Mutating a minibinder against Gp37

The binder covers a face of the Gp37 protein from Zhenhengia yiwuensis that is built from several strands and their neighboring loops. Aliphatic and aromatic side chains lie across this surface, with acidic ones around its edges.

Target sequence: MIGYQDILKAVVKRLNTTHPTIPIYGDEVTEGYKLPCFFTTLLPIESETQTKNYISTNLLIVISYFSDCKDSLKCLEVMSKLKQAFGICLSVEDRHFTIQDSIIEKVEKDIYQFSFHITYHELINFEPDNELITTIEHHIEGRNE

Starting binder, a helical protein of 79 residues: NEQEEAVEEARRLLEEFAEAVEEVPDLISFDLAYLRFLKGYYAIRSRLSRRATEEFKRAMEEIMRLAEEIAEAYRRRNS

Structure prediction before any mutation:
């Protein structure tokens, strides 16, 4: 099963391959970072069951570029290389996910973001009868015998 | 119960965000605080009742107004 950490690893690896001289931090870092740098943030927008035993997972990946450069053309070149490097597919271990709605935005002076969605459908393998019974018991207040 | 636990986590998220917004030294720190807050919110929002979600949204709107005032103050100092 692919987890958020596996997706983050794949994002960081491609980011580091594209811009090997720019430090990459996770969103848990609140101080001590050096400029220029990238920060990676994963936002779990939605996970929903579509029909029957199908689940659709939507994850928004945000790569923030914090620049110390006043040359906006250079900043846009950094971001354009990211968009090209990520392309239309993100490979995570042995799986391939379509990159959707990729966009580059200038958020503030010296702050740029490249963001995109990953959406994939998985067939949920569960025991419907046992899952339904457990779900009904969970829904019933008390869950006491 | 599980709903009560989600409400407590939502309250903690709002407190952490409000404190972070008040203490940010620059616009980068503000942006990071906001993204971190969004990550926490999306992780719990499916477990909130409709009523709890409405209360959370109202509190978030108040914090965002404070955040906008602080960001504007930073822009005025640096313009």
């Amino acid at each position: 099963m692919i987890g958020y950490q596996d997706i983050l690893k794949a994002v960081v690896k491609r980011l580091n391959t594209t811009h090997p001289t720019i430090p990459i931090y996770g969103d848990e870092v609140t101080e001590g970072y050096k400029l220029p740098c990238f920060f990676t943030t994963l936002l779990p927008i939605e996970s929903e069951t579509q029909t029957k035993n199908y689940i659709s997972t939507n994850l928004l990946i945000v790569i923030s570029y914090f620049s110390d450069c006043k040359d906006s053309l250079k900043c846009l070149e950094v971001m354009s290389k990211l968009k090209q490097a990520f392309g239309i597919c993100l490979s995570v271990e042995d799986r391939h996910f379509t990159i959707q709605d990729s966009i580059i935005e200038k958020v503030e002076k010296d702050i740029y973001q490249f963001s995109f969605h990953i959406t994939y459908h998985e067939l949920i393998n569960f025991e419907p009868d046992n899952e339904l019974i457990t779900t009904i018991e969970h829904h019933i207040e008390g869950r006491n015998e | 119960n599980e709903q009560e636990e989600a409400v407590e986590e939502a309250r903690r998220l709002l407190e952490e965000f409000a404190e972070a917004v008040e203490e940010v030294p620059d616009l980068i720190s503000f942006d990071l605080a906001y993204l971190r807050f969004l990550k926490g919110y999306y992780a719990i929002r499916s477990r909130l009742s409709r009523r709890a979600t409405e209360e959370f949204k109202r509190a978030m709107e108040e914090i965002m107004r404070l955040a906008e005032e602080i960001a504007e103050a930073y822009r005025r100092r640096n313009s």

All structures and binding outcomes here are computed estimates, and none has been measured. Each round mutates the best design so far, called the parent, and is compared with it. The starting binder meets the target mainly through helix 2, with one contact from helix 3.

The first round changes D to Y at position 31, in helix 2, and predicted affinity stays about the same. The aspartate lies against target I111. Tyrosine also reaches target F66 and V107 and hydrogen bonds to target Q113, yet the extra contacts bring no clear benefit. The starting design remains the parent.

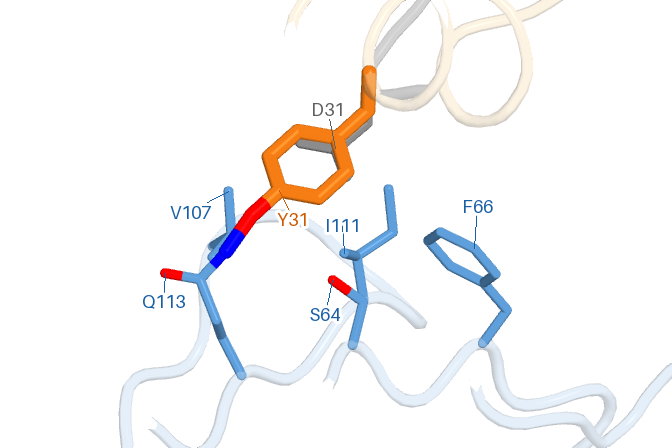
D to Y at position 31, with the old side chain gray, the new one orange, and target residues including F66, V107, I111 and Q113 blue. Throughout, dashed lines are the polar contacts of just the one model drawn; a bond that most other predictions lack is treated as absent in the text.

Round 2 mutates A to E at position 43, and the variant comes out behind in the prediction. The alanine, in helix 2, only grazes target P44. With glutamate the complex cannot be placed reliably, so its contacts are unknown. A longer, charged side chain may fit poorly beside the proline.

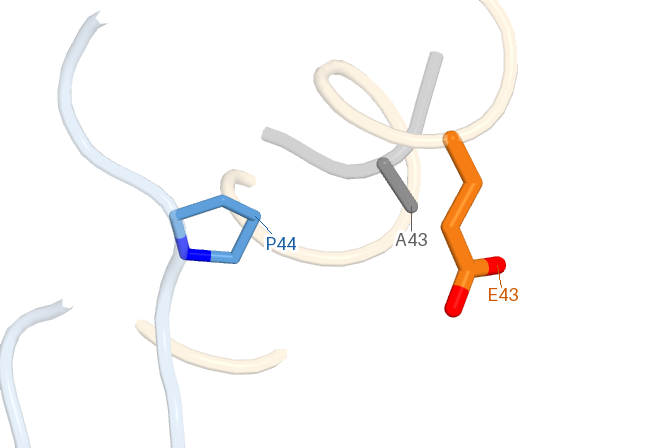
A to E at position 43, beside target P44.

With N to S at position 1, predicted affinity decreases. This terminal residue has no lasting contact with the target in the parent, and the variant has no dependable binding pose. The contacts do not explain the result.

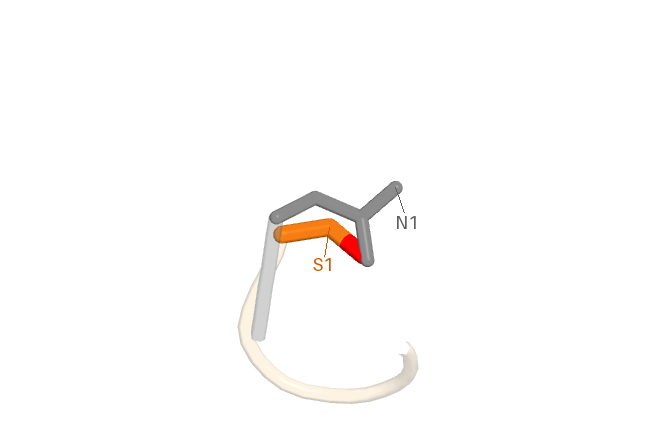
N to S at position 1, laid onto the parent's pose, with no target residue close enough to draw.

Round 4 combines L to Y at position 32 with L to T at position 35. The predicted effect is negative. In helix 2, binder L32 rests among the aromatic rings of target Y33, F39 and F66, while binder L35 skims the strands near target T41 and L43. The variant's placement is uncertain. Tyrosine may crowd the aromatic cluster, or threonine, a poorer helix former than leucine, may unsettle the helix.

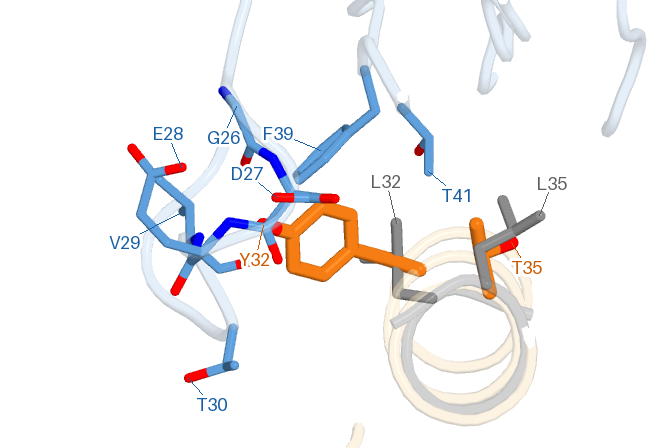
L to Y at position 32 and L to T at position 35, overlaid on the parent's pose near target D27, V29, F39 and T41.

Next come L to V at position 38 and Y to T at position 42, and this variant is predicted to bind worse. Binder Y42 spreads over target L43, P44 and I45, and binder L38 brushes target L43. No reliable complex emerges. Both replacements are smaller and beta-branched, so they could leave this nonpolar strand less covered while straining helix 2.

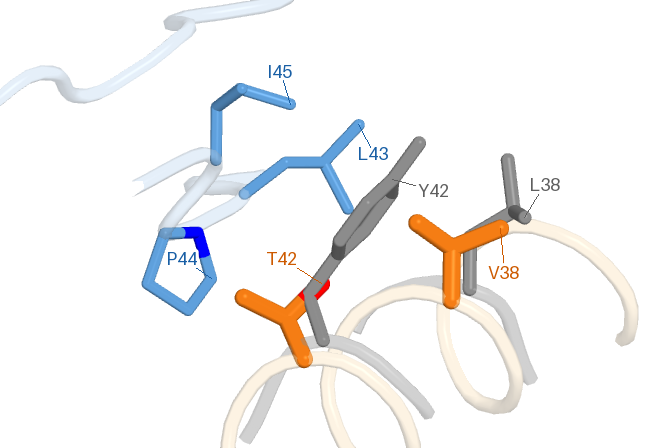
L to V at position 38 and Y to T at position 42, overlaid on the parent's pose beside target L43, P44 and I45.

Round 6 pairs I to S at position 28 with R to N at position 45, and predicted affinity falls. Binder I28 sits against target Y33, L35, F66 and I111. Further along helix 2, binder R45 forms a salt bridge with target E46 and a hydrogen bond to the backbone of target I45. The variant's pose is unresolved, but giving up either the hydrophobic bulk or the charge could be costly.

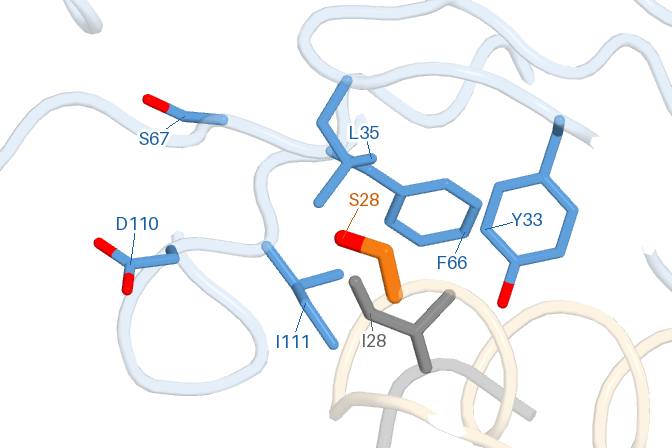
I to S at position 28, overlaid on the parent's pose among target Y33, L35, F66 and I111.

Changing L to H at position 27 and K to N at position 39 has a negative predicted effect. Binder L27, early in helix 2, lightly touches target E108 and I111. Binder K39 lies along target L43 and forms a salt bridge with target D27, which a short, neutral asparagine cannot do. That is a plausible cause, though histidine may contribute and the variant has no trustworthy pose.

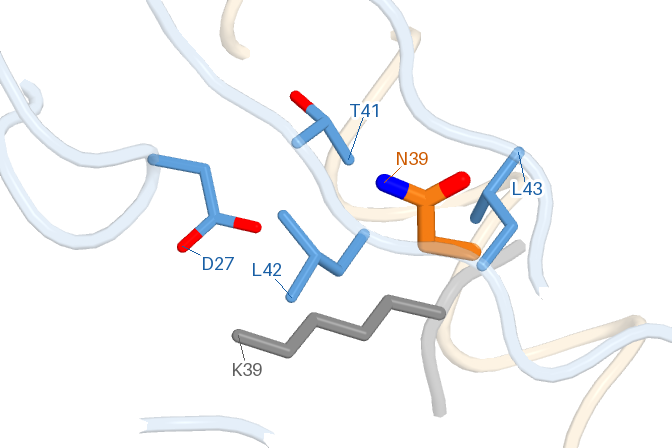
K to N at position 39, overlaid on the parent's pose near target D27, T41 and L43.

Round 8 makes a single mutation, L to F at position 38, which comes out behind in the prediction. The leucine's slight contact with target L43 might suggest room for a ring, but the variant does not settle into a clear binding mode. Since the valine variant also fell behind, leucine's shape may suit this spot.

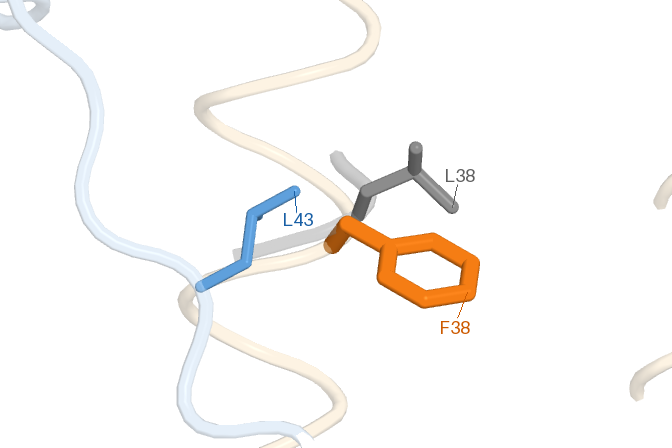
L to F at position 38, overlaid on the parent's pose next to target L43.

With V to A at position 21, predicted affinity increases. Neither side chain at this helix 1 position holds a steady target contact. Elsewhere, binder L38 now rests on target L43, and binder S46 meets target P44 and hydrogen bonds to target S47. The effect appears indirect, perhaps because alanine lets the helices settle differently. This variant becomes the parent.

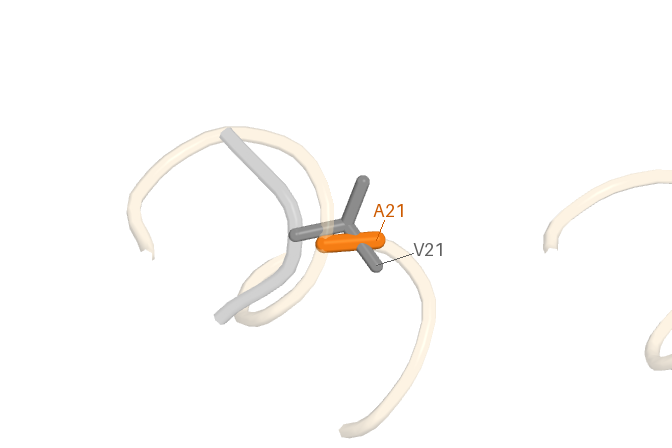
V to A at position 21, with no target residue close enough to draw.

Round 10 joins A to V at position 20 with D to Y at position 31, and the pair comes out ahead in the prediction. Position 20, in helix 1, stays clear of the target. Tyrosine again extends the aspartate's contact with target I111 to F66 and V107 and hydrogen bonds to target Q113. Because it made little difference alone in the starting design, the gain could depend on binder V20, on the inherited A21, or on the combination. Both mutations are carried forward.

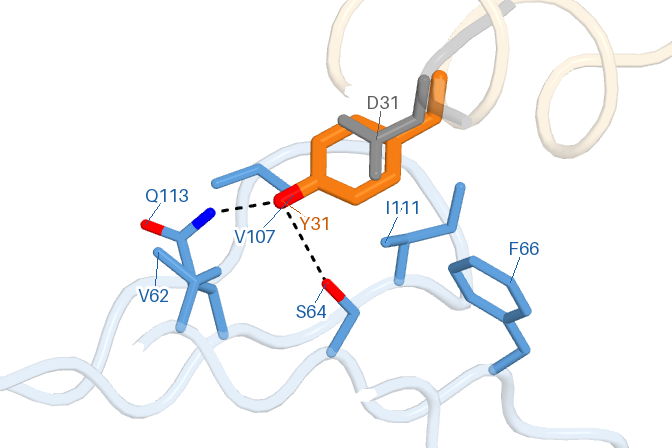
D to Y at position 31, facing target F66, V107, I111 and Q113.

The next variant carries E to F at position 16 and R to I at position 36, and is predicted to bind worse. Position 16, in helix 1, does not engage the target in either form. In helix 2, arginine only brushes target T30, and isoleucine brushes target D27 and T30. These faint contacts explain little, although a hydrophobic side chain may be a poor match for that polar loop.

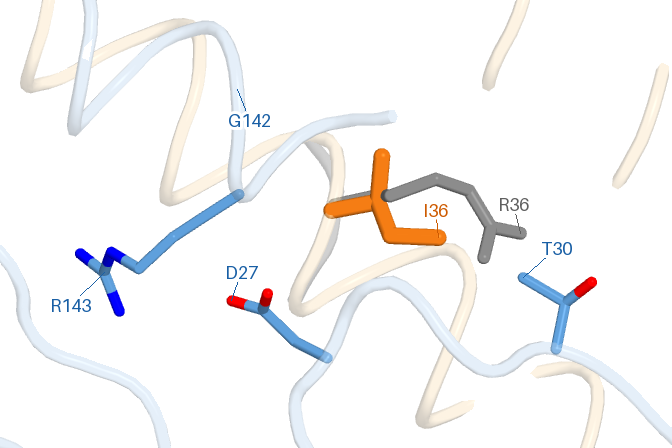
R to I at position 36, near target D27 and T30.

Round 12 changes L to I at position 13 and L to A at position 32, and predicted affinity decreases sharply. Position 13, in helix 1, makes no steady target contact. Alanine at 32 keeps target F39 but loses the leucine's contacts with target Y33 and F66, and a new hydrogen bond from binder S29 to target Y33 does not rescue the design. An underfilled aromatic cluster is the likely cause, though the helix 1 mutation may share the blame.

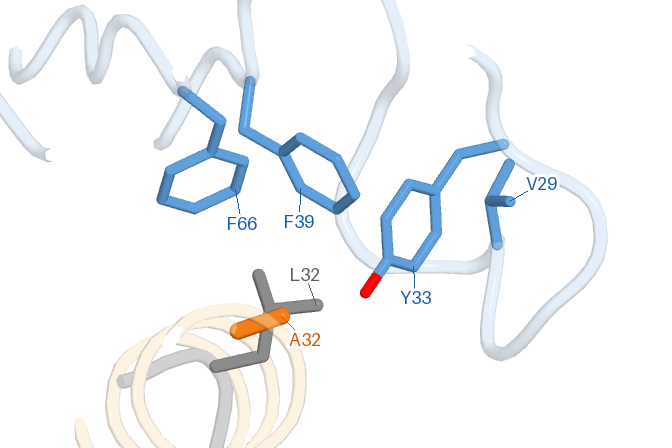
L to A at position 32, among target Y33, F39 and F66.

For L to K at position 35 with R to Q at position 75, the predicted effect is negative. Lysine replaces the leucine's light contacts with target T41 and S64 by a hydrogen bond to target Q113. In helix 3, glutamine hydrogen bonds to target E108 where arginine made a salt bridge, and binder I28 also loses target I111. Neutral hydrogen bonding may be an inadequate substitute for the charge pair, and lysine may pay a price for shedding water.

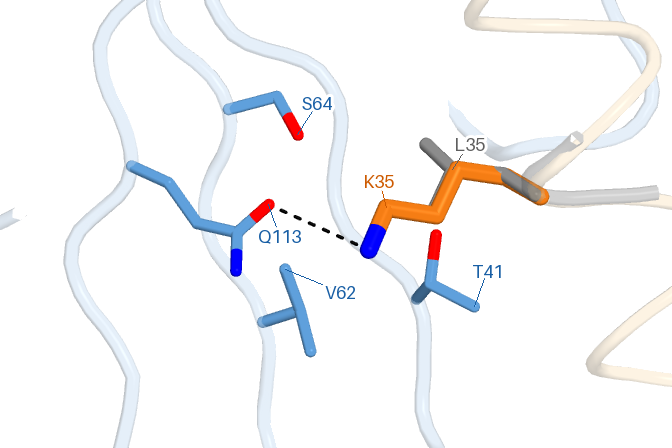
L to K at position 35, near target T41, V62, S64 and Q113.

Round 14 introduces L to F at position 27 and I to T at position 28. The variant comes out far behind in the prediction. Phenylalanine keeps target E108 and trades target K109 for I111. Threonine retains target Y33 and F66 but loses target L35 and I111. As with serine earlier, a smaller polar residue at 28 probably covers this hydrophobic patch poorly, though neither was tested alone.

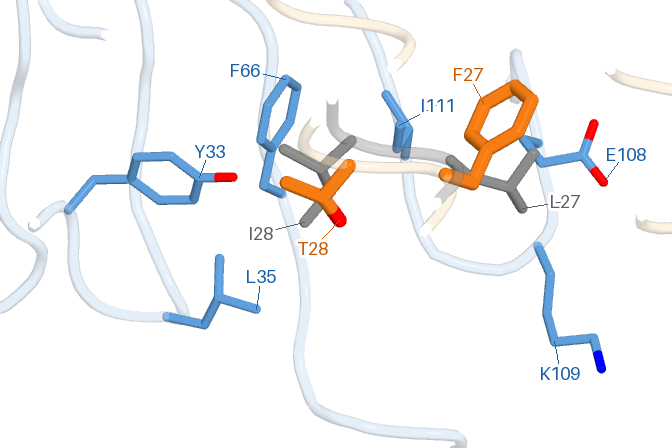
L to F at position 27 and I to T at position 28, with target Y33, L35, F66, E108, K109 and I111.

Mutating F to D at position 30 and Y to F at position 31 gives a large drop in predicted affinity. Binder F30, in helix 2, grazes target E108, so aspartate could bring like charges together. Phenylalanine at 31 lacks the hydroxyl that bonds to target Q113. With no reliable pose for the variant, neither explanation can be checked.

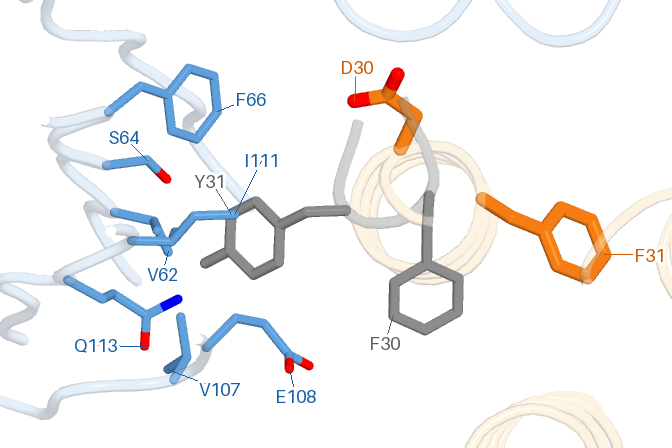
F to D at position 30 and Y to F at position 31, overlaid on the parent's pose near target F66, E108, I111 and Q113.

Round 16 makes Y to V at position 31 and R to N at position 50, and the result is predicted to bind better. Valine keeps target F66 and I111 but gives up target V107 and the hydrogen bond to Q113. In the loop after helix 2, asparagine only skims target T49, whereas arginine hydrogen bonded to it and touched target I55. Binder I28 also loses target I111. These losses do not explain the gain, but they suggest that the bond to Q113 is dispensable. Both mutations enter the parent.

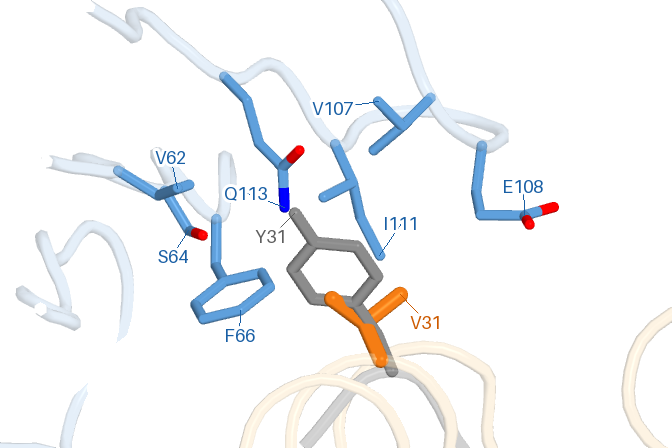
Y to V at position 31, facing target F66, V107, I111 and Q113.

With L to Y at position 27 and R to E at position 75, predicted affinity decreases. Tyrosine keeps target E108 but loses target K109, and binder S46 loses a hydrogen bond to target S47. Glutamate at 75 has no stable target contact where arginine paired with target E108. As with glutamine, the missing positive charge is a plausible cause.

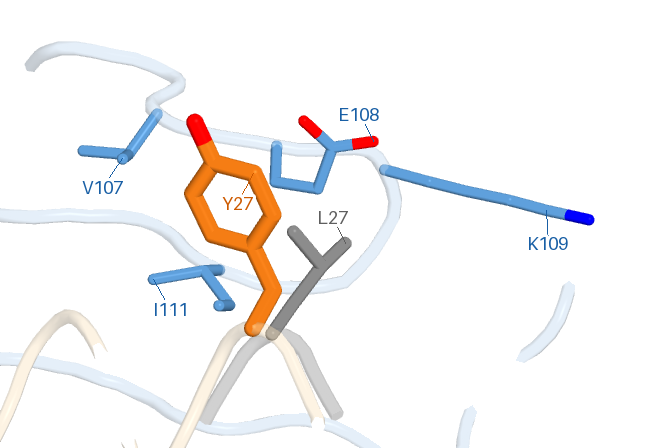
L to Y at position 27, near target E108, K109 and I111.

Round 18 changes L to Y at position 35, and the variant comes out behind in the prediction. Tyrosine turns the leucine's glancing contacts with target L43, V62 and Q113 into firm ones and adds a hydrogen bond to Q113. The added contacts do not account for the decline. Like threonine and lysine, tyrosine brings a polar group to a spot that may prefer a plain aliphatic side chain.

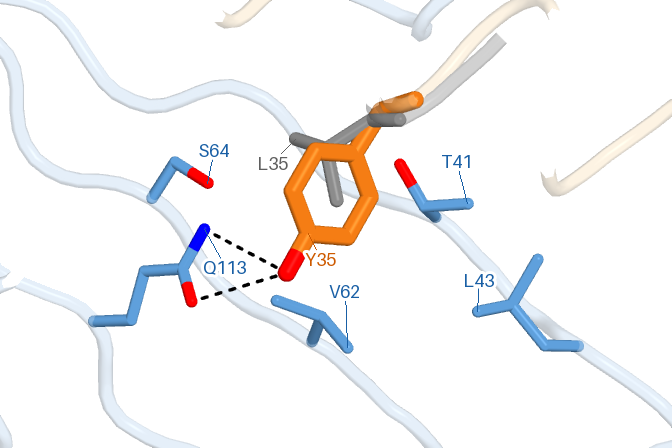
L to Y at position 35, over target T41, L43, V62, S64 and Q113.

The best design overall is the one from round 16, which is predicted to bind far better than the start and has a confidently modelled interface. It differs from the start by A to V at position 20, V to A at position 21, D to V at position 31 and R to N at position 50.

Final sequence: NEQEEAVEEARRLLEEFAEVAEEVPDLISFVLAYLRFLKGYYAIRSRLSNRATEEFKRAMEEIMRLAEEIAEAYRRRNS

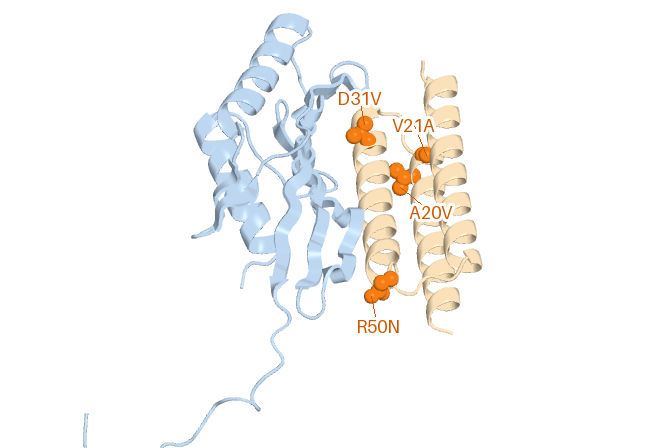
The final complex, with the target pale blue, the binder pale orange, and side chains that differ from the start as orange spheres.

For this target, the predictions favor a helix with aliphatic side chains at positions 28, 31 and 32, covering the patch formed by target Y33, L35, F39, F66 and I111. They also favor leucine at binder positions 27, 35 and 38, and a broad ring such as binder Y42 over target P44 and I45. Around these, positive side chains suit the acidic edges, with binder K39 pairing with target D27 and binder R75 with target E108. In the final model, binder R36 hydrogen bonds to the backbone of target D27, and binder S46 and S49 to target S47.

The predictions argue against shrinking positions 28 or 32, putting rings at 27, 35 or 38, removing the positive charge at 39 or 75, and adding acids at 30 or 43, although many of these changes were tested only in pairs. They do not consistently reward extra contacts, and they show that a position away from the target, such as 21, can still matter.